# Tuning a two-helix minibinder against a wheat β-glucosidase

The target is 4-hydroxy-7-methoxy-3-oxo-3,4-dihydro-2H-1,4-benzoxazin-2-yl glucoside β-D-glucosidase from the wild wheat Triticum urartu, and the sequence used may cover only part of the enzyme.

Target sequence: MADKSTGDVAADGYHKYKDDVNLMADTNLEAYRLSISWSRLIPYGRGAVNPKGLEYYNNLIDELVQRGIQVHIMLLQLDFPQVLEDEYGGWLSPRIVEDFTAFADICFREFGDRVTHWTMIDEPNIGAIGSYDTGLIAPGHCSDPFGVTKCSVGDSTVEPYIAVHNMLLAHASAARLYREKYQ

The site runs along a helical face of the target, from Y161 through L168 and H171 to R179. Beside it lie a strand containing W118 and a helical stretch beginning near P124. The binder has 63 residues, forming two helices joined by a loop.

Starting binder: MTKEELKELRREMLRQLAREALEAMRQYTFSPSDDDDEFDEYIKKIDKFAKEFMELLKEMEEA

Here is the predicted structure of the unmutated complex.
């Protein structure tokens, strides 16, 4: 029931969000779950917020609320800023915990007054396996015989589990922040 | 048990732990009205998984 009354939309629709919201309202959708693109909100992974990204998400969220649609937010889906991958190896580094928590802080601050449900990391199993075991998802790490493709970098016996560990830490860190600052 | 058989067993244990940890993460959402005790219990569970994960990964490296 709840799954049929909710919908998912890719975080790439600057010019189409009004049409999407009109369709949602026309079909009597009760709640809508959206993801925030980390890199579109904070292009360098930390620090400066992109005002156009912030404006887009605020406009989308406001339109949903105006139509009586509950807003559910996922902080992270399958991808994250390439600059953090380049800098320290993304989910393979515990350094991502602080950066993810800072991203969450901005999202809670900017959108939290209109959000009824938060998910920190969506489908982390698909992300960890795709990125570091099979190699099908960026950054495309894998090793024989586990890769679906031939990868030049990675270790399928270890890297997926390092990523899961850091995802758990990032999840807990953001959750503690939410409780301490915003709940 | 051979060295390679022991590695495979530990890898399978790591996979099972990962399934359980990721499922716990996936099932929980936050809401402004969440009960403090439920929140605390959930976070303790996540922290426990993270610790167990690191310990098993270290055992894999040492084997």
């Amino acid at each position: 029931m709840a799954d049929k009354s909710t919908g998912d939309v890719a975080a790439d629709g600057y010019h189409k969000y009004k049409d999407d919201v009109n369709l949602m309202a026309d079909t009597n959708l009760e709640a809508y779950r959206l993801s925030i693109s980390w890199s579109r909100l904070i292009p360098y992974g930390r620090g400066a917020v992109n005002p156009k990204g912030l404006e887009y998400y605020n406009n989308l969220i406001d339109e949903l609320v105006q139509r009586g649609i509950q807003v559910h937010i996922m902080l992270l889906q399958l991808d994250f800023p390439q600059v953090l991958e380049d800098e320290y190896g993304g989910w393979l580094s515990p350094r991502i915990v602080e950066d993810f928590t800072a991203f969450a802080d901005i999202c809670f601050r900017e959108f939290g007054d209109r959000v009824t449900h938060w998910t920190m990391i969506d489908e982390p199993n698909i992300g960890a396996i795709g990125s570091y075991d099979t190699g099908l998802i960026a950054p495309g790490h894998c090793s024989d015989p586990f890769g679906v493709t031939k990868c030049s970098v990675g270790d399928s016996t270890v890297e997926p589990y390092i990523a899961v560990h850091n995802m758990l830490l990032a999840h807990a860190s953001a959750a503690r922040l939410y409780r301490e600052k915003y709940q | 048990m051979t060295k390679e058989e022991l590695k495979e067993l530990r890898r399978e244990m790591l996979r099972q732990l990962a399934r359980e940890a990721l499922e716990a993460m996936r099932q929980y959402t936050f809401s402004p009205s969440d009960d403090d005790d439920e929140f605390d219990e959930y976070i303790k569970k996540i922290d426990k998984f993270a610790k167990e994960f690191m310990e098993l990964l270290k055992e894999m490296e040492e084997a």

Initially, both binder helices rest on the target's helical face, while the loop hydrogen-bonds to the strand. Each mutant is made from the best design so far, the current lead, and compared with it. All structures and binding effects here are computed, and only experiments could confirm them.

## I46→T

This substitution is predicted to destabilize the complex severely, and the starting design remains the current lead. I46, in the binder's second helix, packs against target L168. The mutant has no reliable pose, so its contacts cannot be read. Threonine keeps the β-branch but is smaller and carries a hydroxyl, which is probably costly to bury against a leucine.

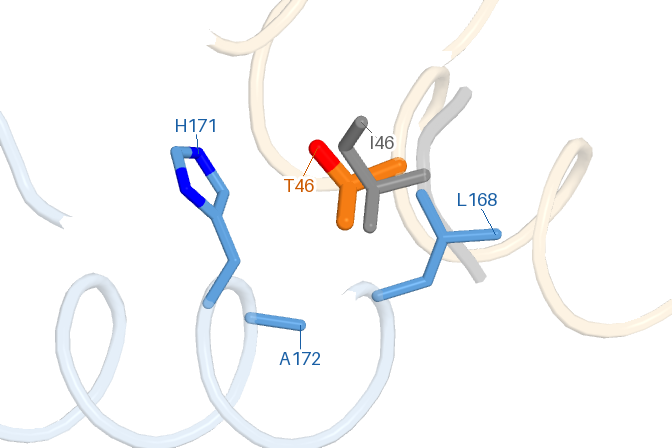
Binder I46→T near target L168, H171 and A172, with the old side chain gray, the new one orange and target residues blue. These views use one predicted model apiece and draw its polar contacts as dashes; a bond that most other predictions lack is treated as absent in the text.

## L22→F, Y28→F, F53→M and L57→I

Together these are computed to be favorable, and all four pass into the current lead. In the first helix, L22 touches target P124, N125 and V164; phenylalanine keeps these and reaches A128 and I129, apparently covering more of a largely nonpolar patch.

In the loop, Y28 has no consistent partner, while F28 grazes target W118, T119 and H171. In the second helix, M53 retains target Y161 and V164 but gives up H165, and I57 meets Y161 and I162 just as leucine does. The extra reach of F22 is an attractive explanation, but no mutant separates it from the rest.

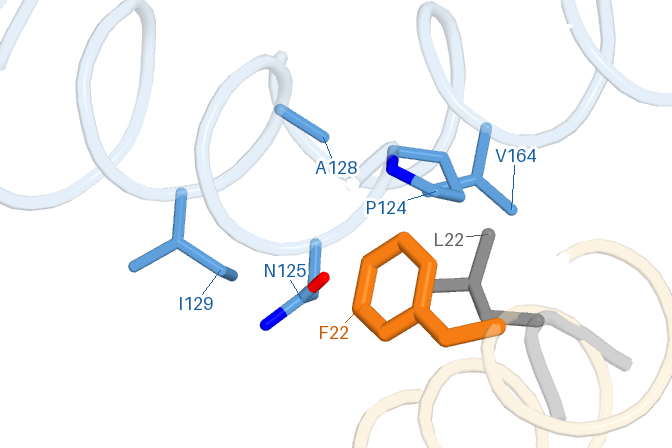
Binder L22→F with target P124, N125, A128, I129 and V164.

## F30→D, Y42→E, D47→A and E61→L

The mutant scores far below the current lead and is set aside. It cannot be placed with confidence, so we have only the old contacts to go on. Loop residue F30 lies against target F108, W118, M120 and Y178, with a backbone hydrogen bond to W118. In the second helix, Y42 packs against and hydrogen-bonds to target H171, D47 forms a salt bridge with R176, and E61 only brushes V158.

A carboxylate in the hydrophobic pocket of F30 is the obvious suspect, although the other losses could contribute.

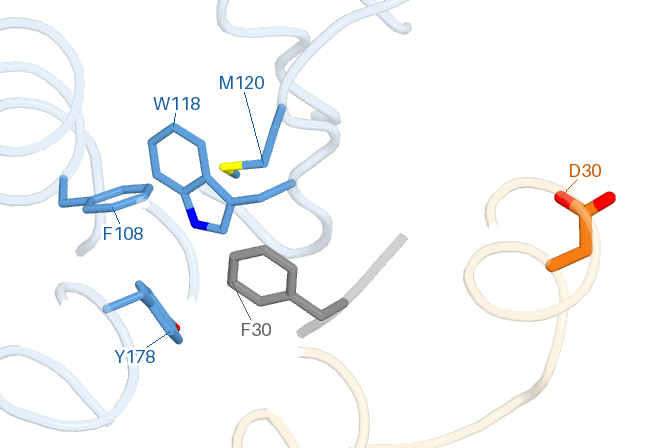
Binder F30→D, superimposed on the earlier design's pose, with target F108, W118, M120 and Y178.

## S31→M and M53→F

The modelled interaction gets much weaker, and neither substitution is kept. Binder S31 ordinarily skims target T116, H117, Y178 and Q183. M31 instead packs against W118, M120, A175 and Y178 and takes over the backbone hydrogen bond to W118 from binder F30. Binder T29 also loses its hydrogen bond to target T119. The loop seems to slip by one residue, perhaps because two hydrophobic neighbors compete for one pocket.

F53 adds target H165 and L168 to the contacts of methionine, while binder A21 loses L168. Since the starting design accommodates F53, I suspect the loop more, though the two effects are not separated.

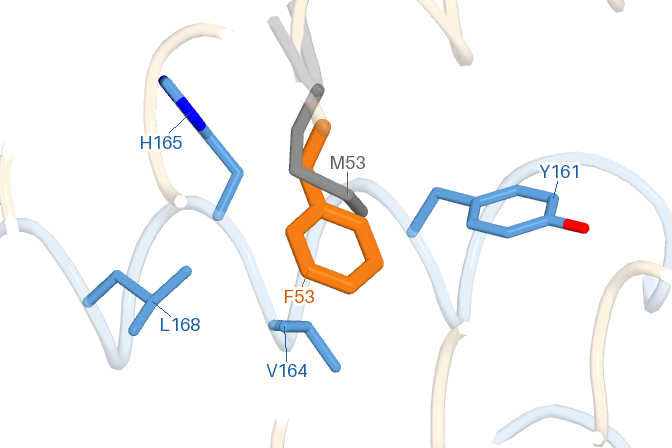
Binder M53→F with target Y161, V164, H165 and L168.

## D40→R, Y42→I, I43→L and I57→L

These second-helix substitutions are predicted to diminish binding sharply and are dropped. No dependable pose emerges. In the current lead, D40 pairs with target R179, so arginine would replace attraction with repulsion. Isoleucine cannot reproduce the hydrogen bond from Y42 to target H171.

The other two changes are milder: I43 rests on target A175 and R176, and I57 on Y161 and I162, which leucine also reaches in the starting design. The charge reversal and lost tyrosine are the likelier causes.

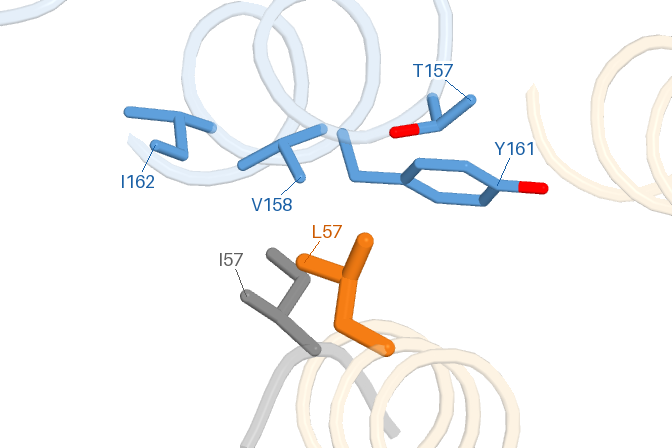
Binder I57→L with target T157, V158, Y161 and I162.

## R11→L

This single substitution is predicted to boost binding greatly, and the mutant becomes the current lead. R11, in the first helix, lies against target F146 and T157. Leucine keeps both and adds Y161. Nearby, binder M53 picks up target H165 and E61 settles against V158, while A50 loses L169.

Here the credit belongs to one position. A surface framed by two aromatic rings probably suits a compact hydrocarbon better than a long, flexible side chain whose charge needs water.

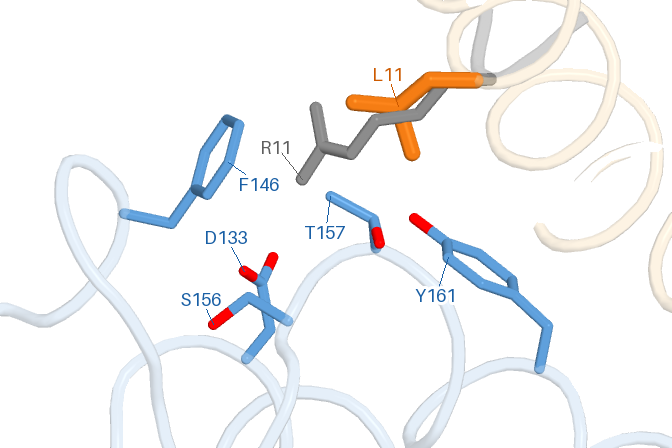
Binder R11→L with target D133, F146, S156, T157 and Y161.

## R10→I and F30→L

The pair scores above the current lead, and both are carried forward. Position 10, in the first helix, makes no persistent target contact as either residue. L30 preserves the backbone hydrogen bond to target W118 and the packing on M120 and Y178, trading side-chain contact with F108 and W118 for A175.

The surroundings adjust: binder F28 reaches target A175, I43 meets A172, and the S31 backbone hydrogen-bonds to Q183. Meanwhile, binder T29 loses H117 and T119, and R15 loses its packing on Y161. Leucine may seat the loop better against the target helix, but an indirect contribution from I10 cannot be excluded.

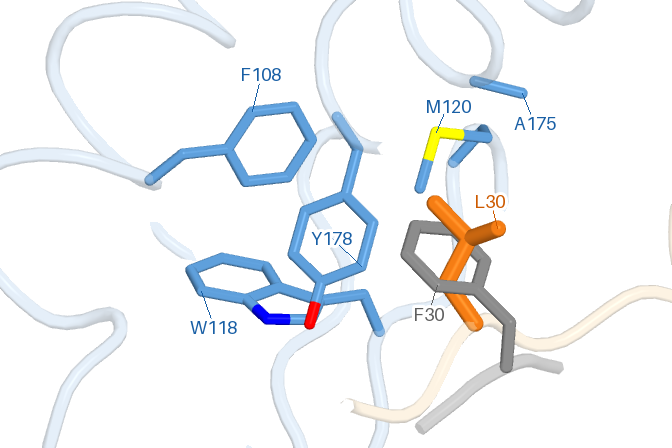
Binder F30→L with target F108, W118, M120, A175 and Y178.

## R15→K

Predicted binding is essentially unchanged, so arginine stays. From the first helix, R15 only glances off target F146 and Y161, and lysine off Y161 alone. Exchanging one positive side chain for another at the rim seems to matter little.

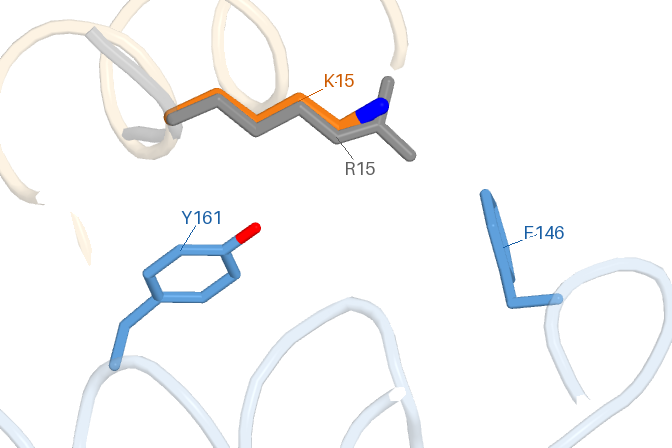
Binder R15→K with target F146 and Y161.

## L30→F, F49→L, A50→F and M53→Q

This combination is computed to be highly unfavorable and is discarded, with no credible pose to inspect. Phenylalanine already fills the pocket at position 30 in earlier leads, which directs suspicion to the second helix.

There, F49 and A50 both pack against target L168, and the A50 backbone is close enough to hydrogen-bond to H165. A ring at 50 could wedge the helices apart. Leucine at 49 offers less surface, and glutamine puts a polar amide where M53 meets target Y161, V164 and H165. Any of these could contribute.

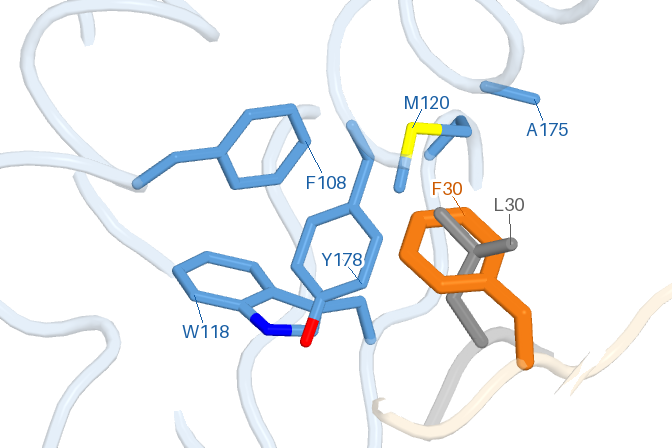
Binder L30→F with target F108, W118, M120, A175 and Y178.

## L14→P and L30→V

The mutant scores below the current lead and is not retained. P14 still touches target Y161, as L14 does, but proline lacks the amide hydrogen a helix needs. Distortion would fit the shifted contacts: binder L11 loses Y161, while E4 and K7 meet target P145 and F146.

V30 keeps the backbone hydrogen bond and packs against target W118 and Y178, but lacks leucine's contacts with M120 and A175. Either a bent helix or an underfilled pocket could account for the decline.

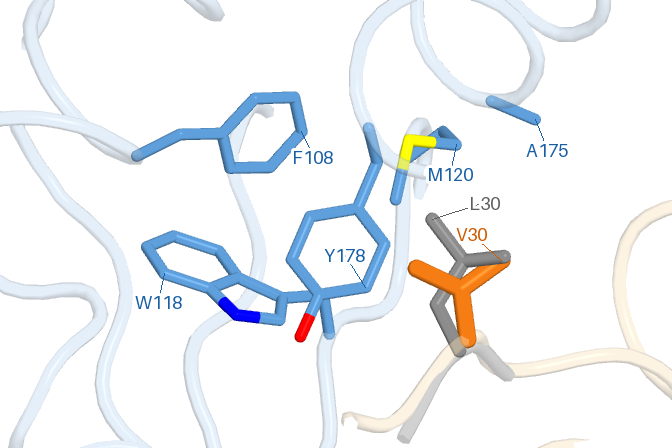
Binder L30→V with target F108, W118, M120, A175 and Y178.

## R15→K and I46→V

The modelled interaction holds about steady, and the current lead stands. K15 again just grazes target Y161. V46 keeps target L168 but lacks the contact isoleucine makes with H171. Valine is nearly the shape of threonine, so its tolerance suggests that the earlier trouble with T46 comes from polarity more than size, although the surrounding sequence differs.

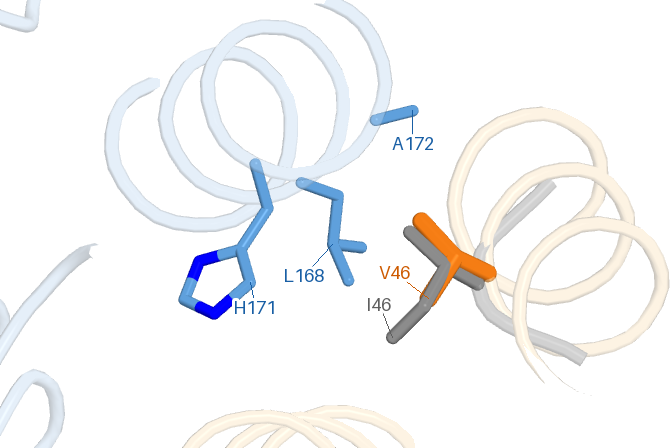
Binder I46→V with target L168, H171 and A172.

## I43→Y and I46→V

These score level with the current lead and are not adopted. I43 packs against target A172, whereas tyrosine lies against R176 and R179, and V46 touches L168 and A172. Binder L30 gains target F108, but F49 loses L168 and the salt bridge from D47 to R176 disappears. Gains and losses may cancel, and that bridge looks dispensable in this setting.

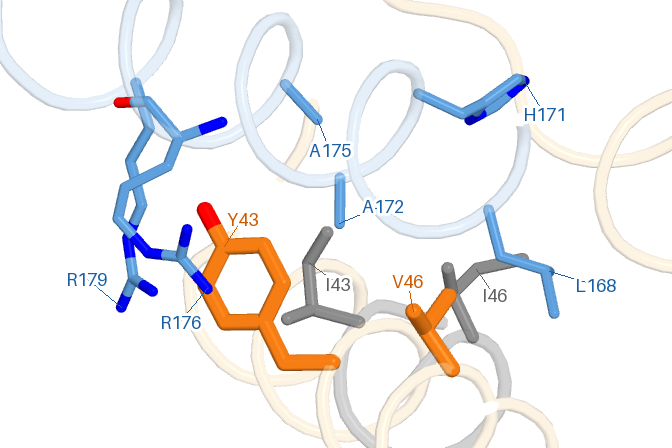
Binder I43→Y and I46→V with target L168, H171, A172, A175, R176 and R179.

## F39→N and M54→E

No appreciable change in binding is predicted, so the current lead is kept. In the second helix, F39 packs against target A175 and R179. Asparagine keeps R179 and hydrogen-bonds to Q183, while binder I43 shifts onto A175 and R176, possibly compensating. E54 rests against target H165 just as methionine does. Both positions seem exposed enough to accept polar groups.

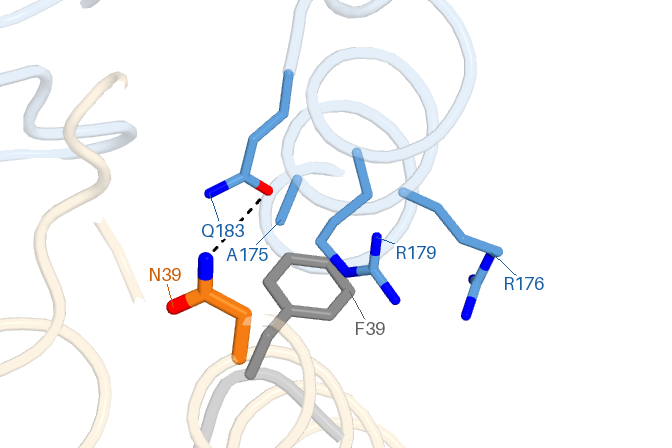
Binder F39→N with target A175, R176, R179 and Q183.

## L30→A

This truncation is predicted to destabilize the complex markedly, and leucine stays. L30 packs against target M120, A175 and Y178 and makes the backbone hydrogen bond to W118. Alanine manages only faint contact with W118 and M120, and binder F22 also loses target I129.

Alanine has the same backbone groups, yet the hydrogen bond goes. The inference is that a sizeable hydrophobic side chain holds the loop in position to make it.

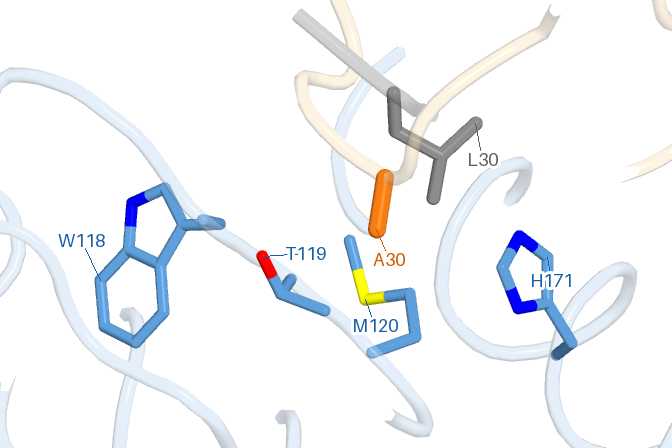
Binder L30→A, with the old binder superimposed on the new pose, near target W118, T119, M120 and H171.

## D34→L

The computed effect is neutral, and aspartate is retained. D34, in the loop, scarcely reaches target Q183, and leucine finds no stable partner. Binder F28 loses target A175 without evident cost. Added hydrophobicity apparently earns nothing without a surface to cover.

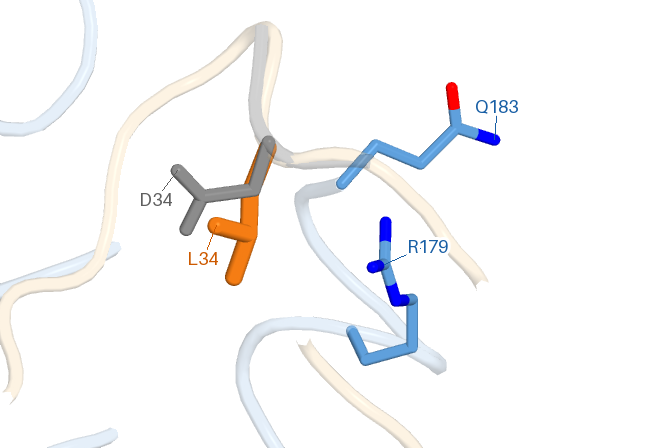
Binder D34→L with target R179 and Q183.

## L11→F, M25→F, F39→H and D47→N

The modelled interaction weakens substantially, and none of the four is kept. F11 meets the same target residues as leucine. F25, in the first helix, adds target I121 to methionine's contacts with P124, M167, L168 and H171, but its neighbor F22 loses A128 and I129. The rigid ring may be displacing the helix.

H39 trades target A175 for Y178 and a hydrogen bond to Q183, and N47 cannot form the salt bridge with R176. Other mutants tolerate a polar residue at 39 or loss of that bridge, so crowding by the new phenylalanines is my best guess.

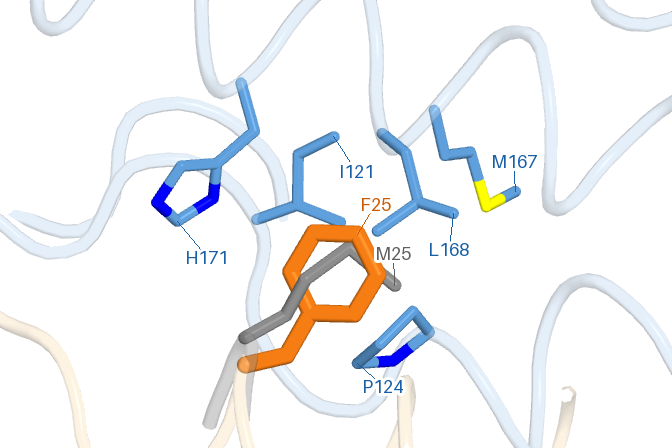
Binder M25→F with target I121, P124, M167, L168 and H171.

## I46→V

On its own, this substitution scores about even with the current lead, which keeps isoleucine. Valine holds target L168 and gives up H171, while binder F28 loses A175. Nonpolar contact with L168 again appears sufficient here.

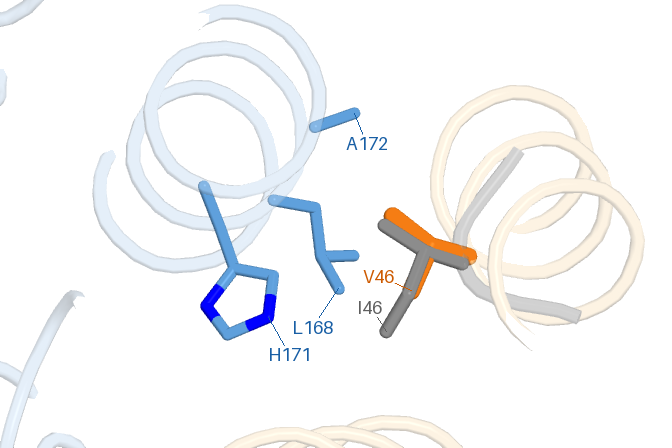
Binder I46→V with target L168, H171 and A172.

## What the target asks of a binder

The best design carries R10→I, R11→L, L22→F, Y28→F, F30→L, F53→M and L57→I. It is predicted to bind far better than the starting design, with a confidently modelled interface.

Final binder: MTKEELKELILEMLRQLAREAFEAMRQFTLSPSDDDDEFDEYIKKIDKFAKEMMELIKEMEEA

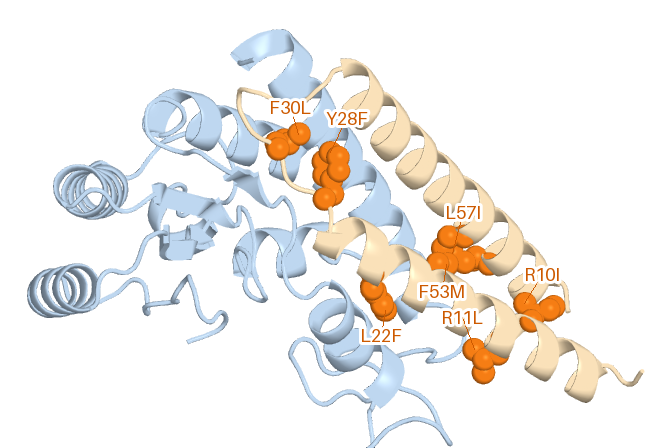
The final complex, with the target pale blue, the binder pale orange and side chains that differ from the start shown as orange spheres.

The predictions favor hydrophobic contact all along the target's helical face, with the clearest evidence at three binder positions. Position 11 does much better with leucine than arginine against target F146, T157 and Y161. Position 30 needs a substantial nonpolar side chain, such as leucine or phenylalanine, to fill the pocket by target M120 and Y178 and support the backbone bond to W118. Position 46 takes isoleucine or valine against target L168.

The support is less direct, coming from grouped substitutions, for keeping binder F22 and M25 around target P124, a small A50 beside H165, and M53 and I57 along Y161. At the edge, acidic binder residues complement target R176 and R179, while positions 15, 34, 39, 43 and 54 allow some variation.

The predictions argue against polar groups at 30 or 46 and against shrinking 30 to alanine. More tentatively, they discourage proline in the first helix, extra bulk at 25 or 50, a competing hydrophobic residue at 31, replacing Y42, and positive charge facing target R179.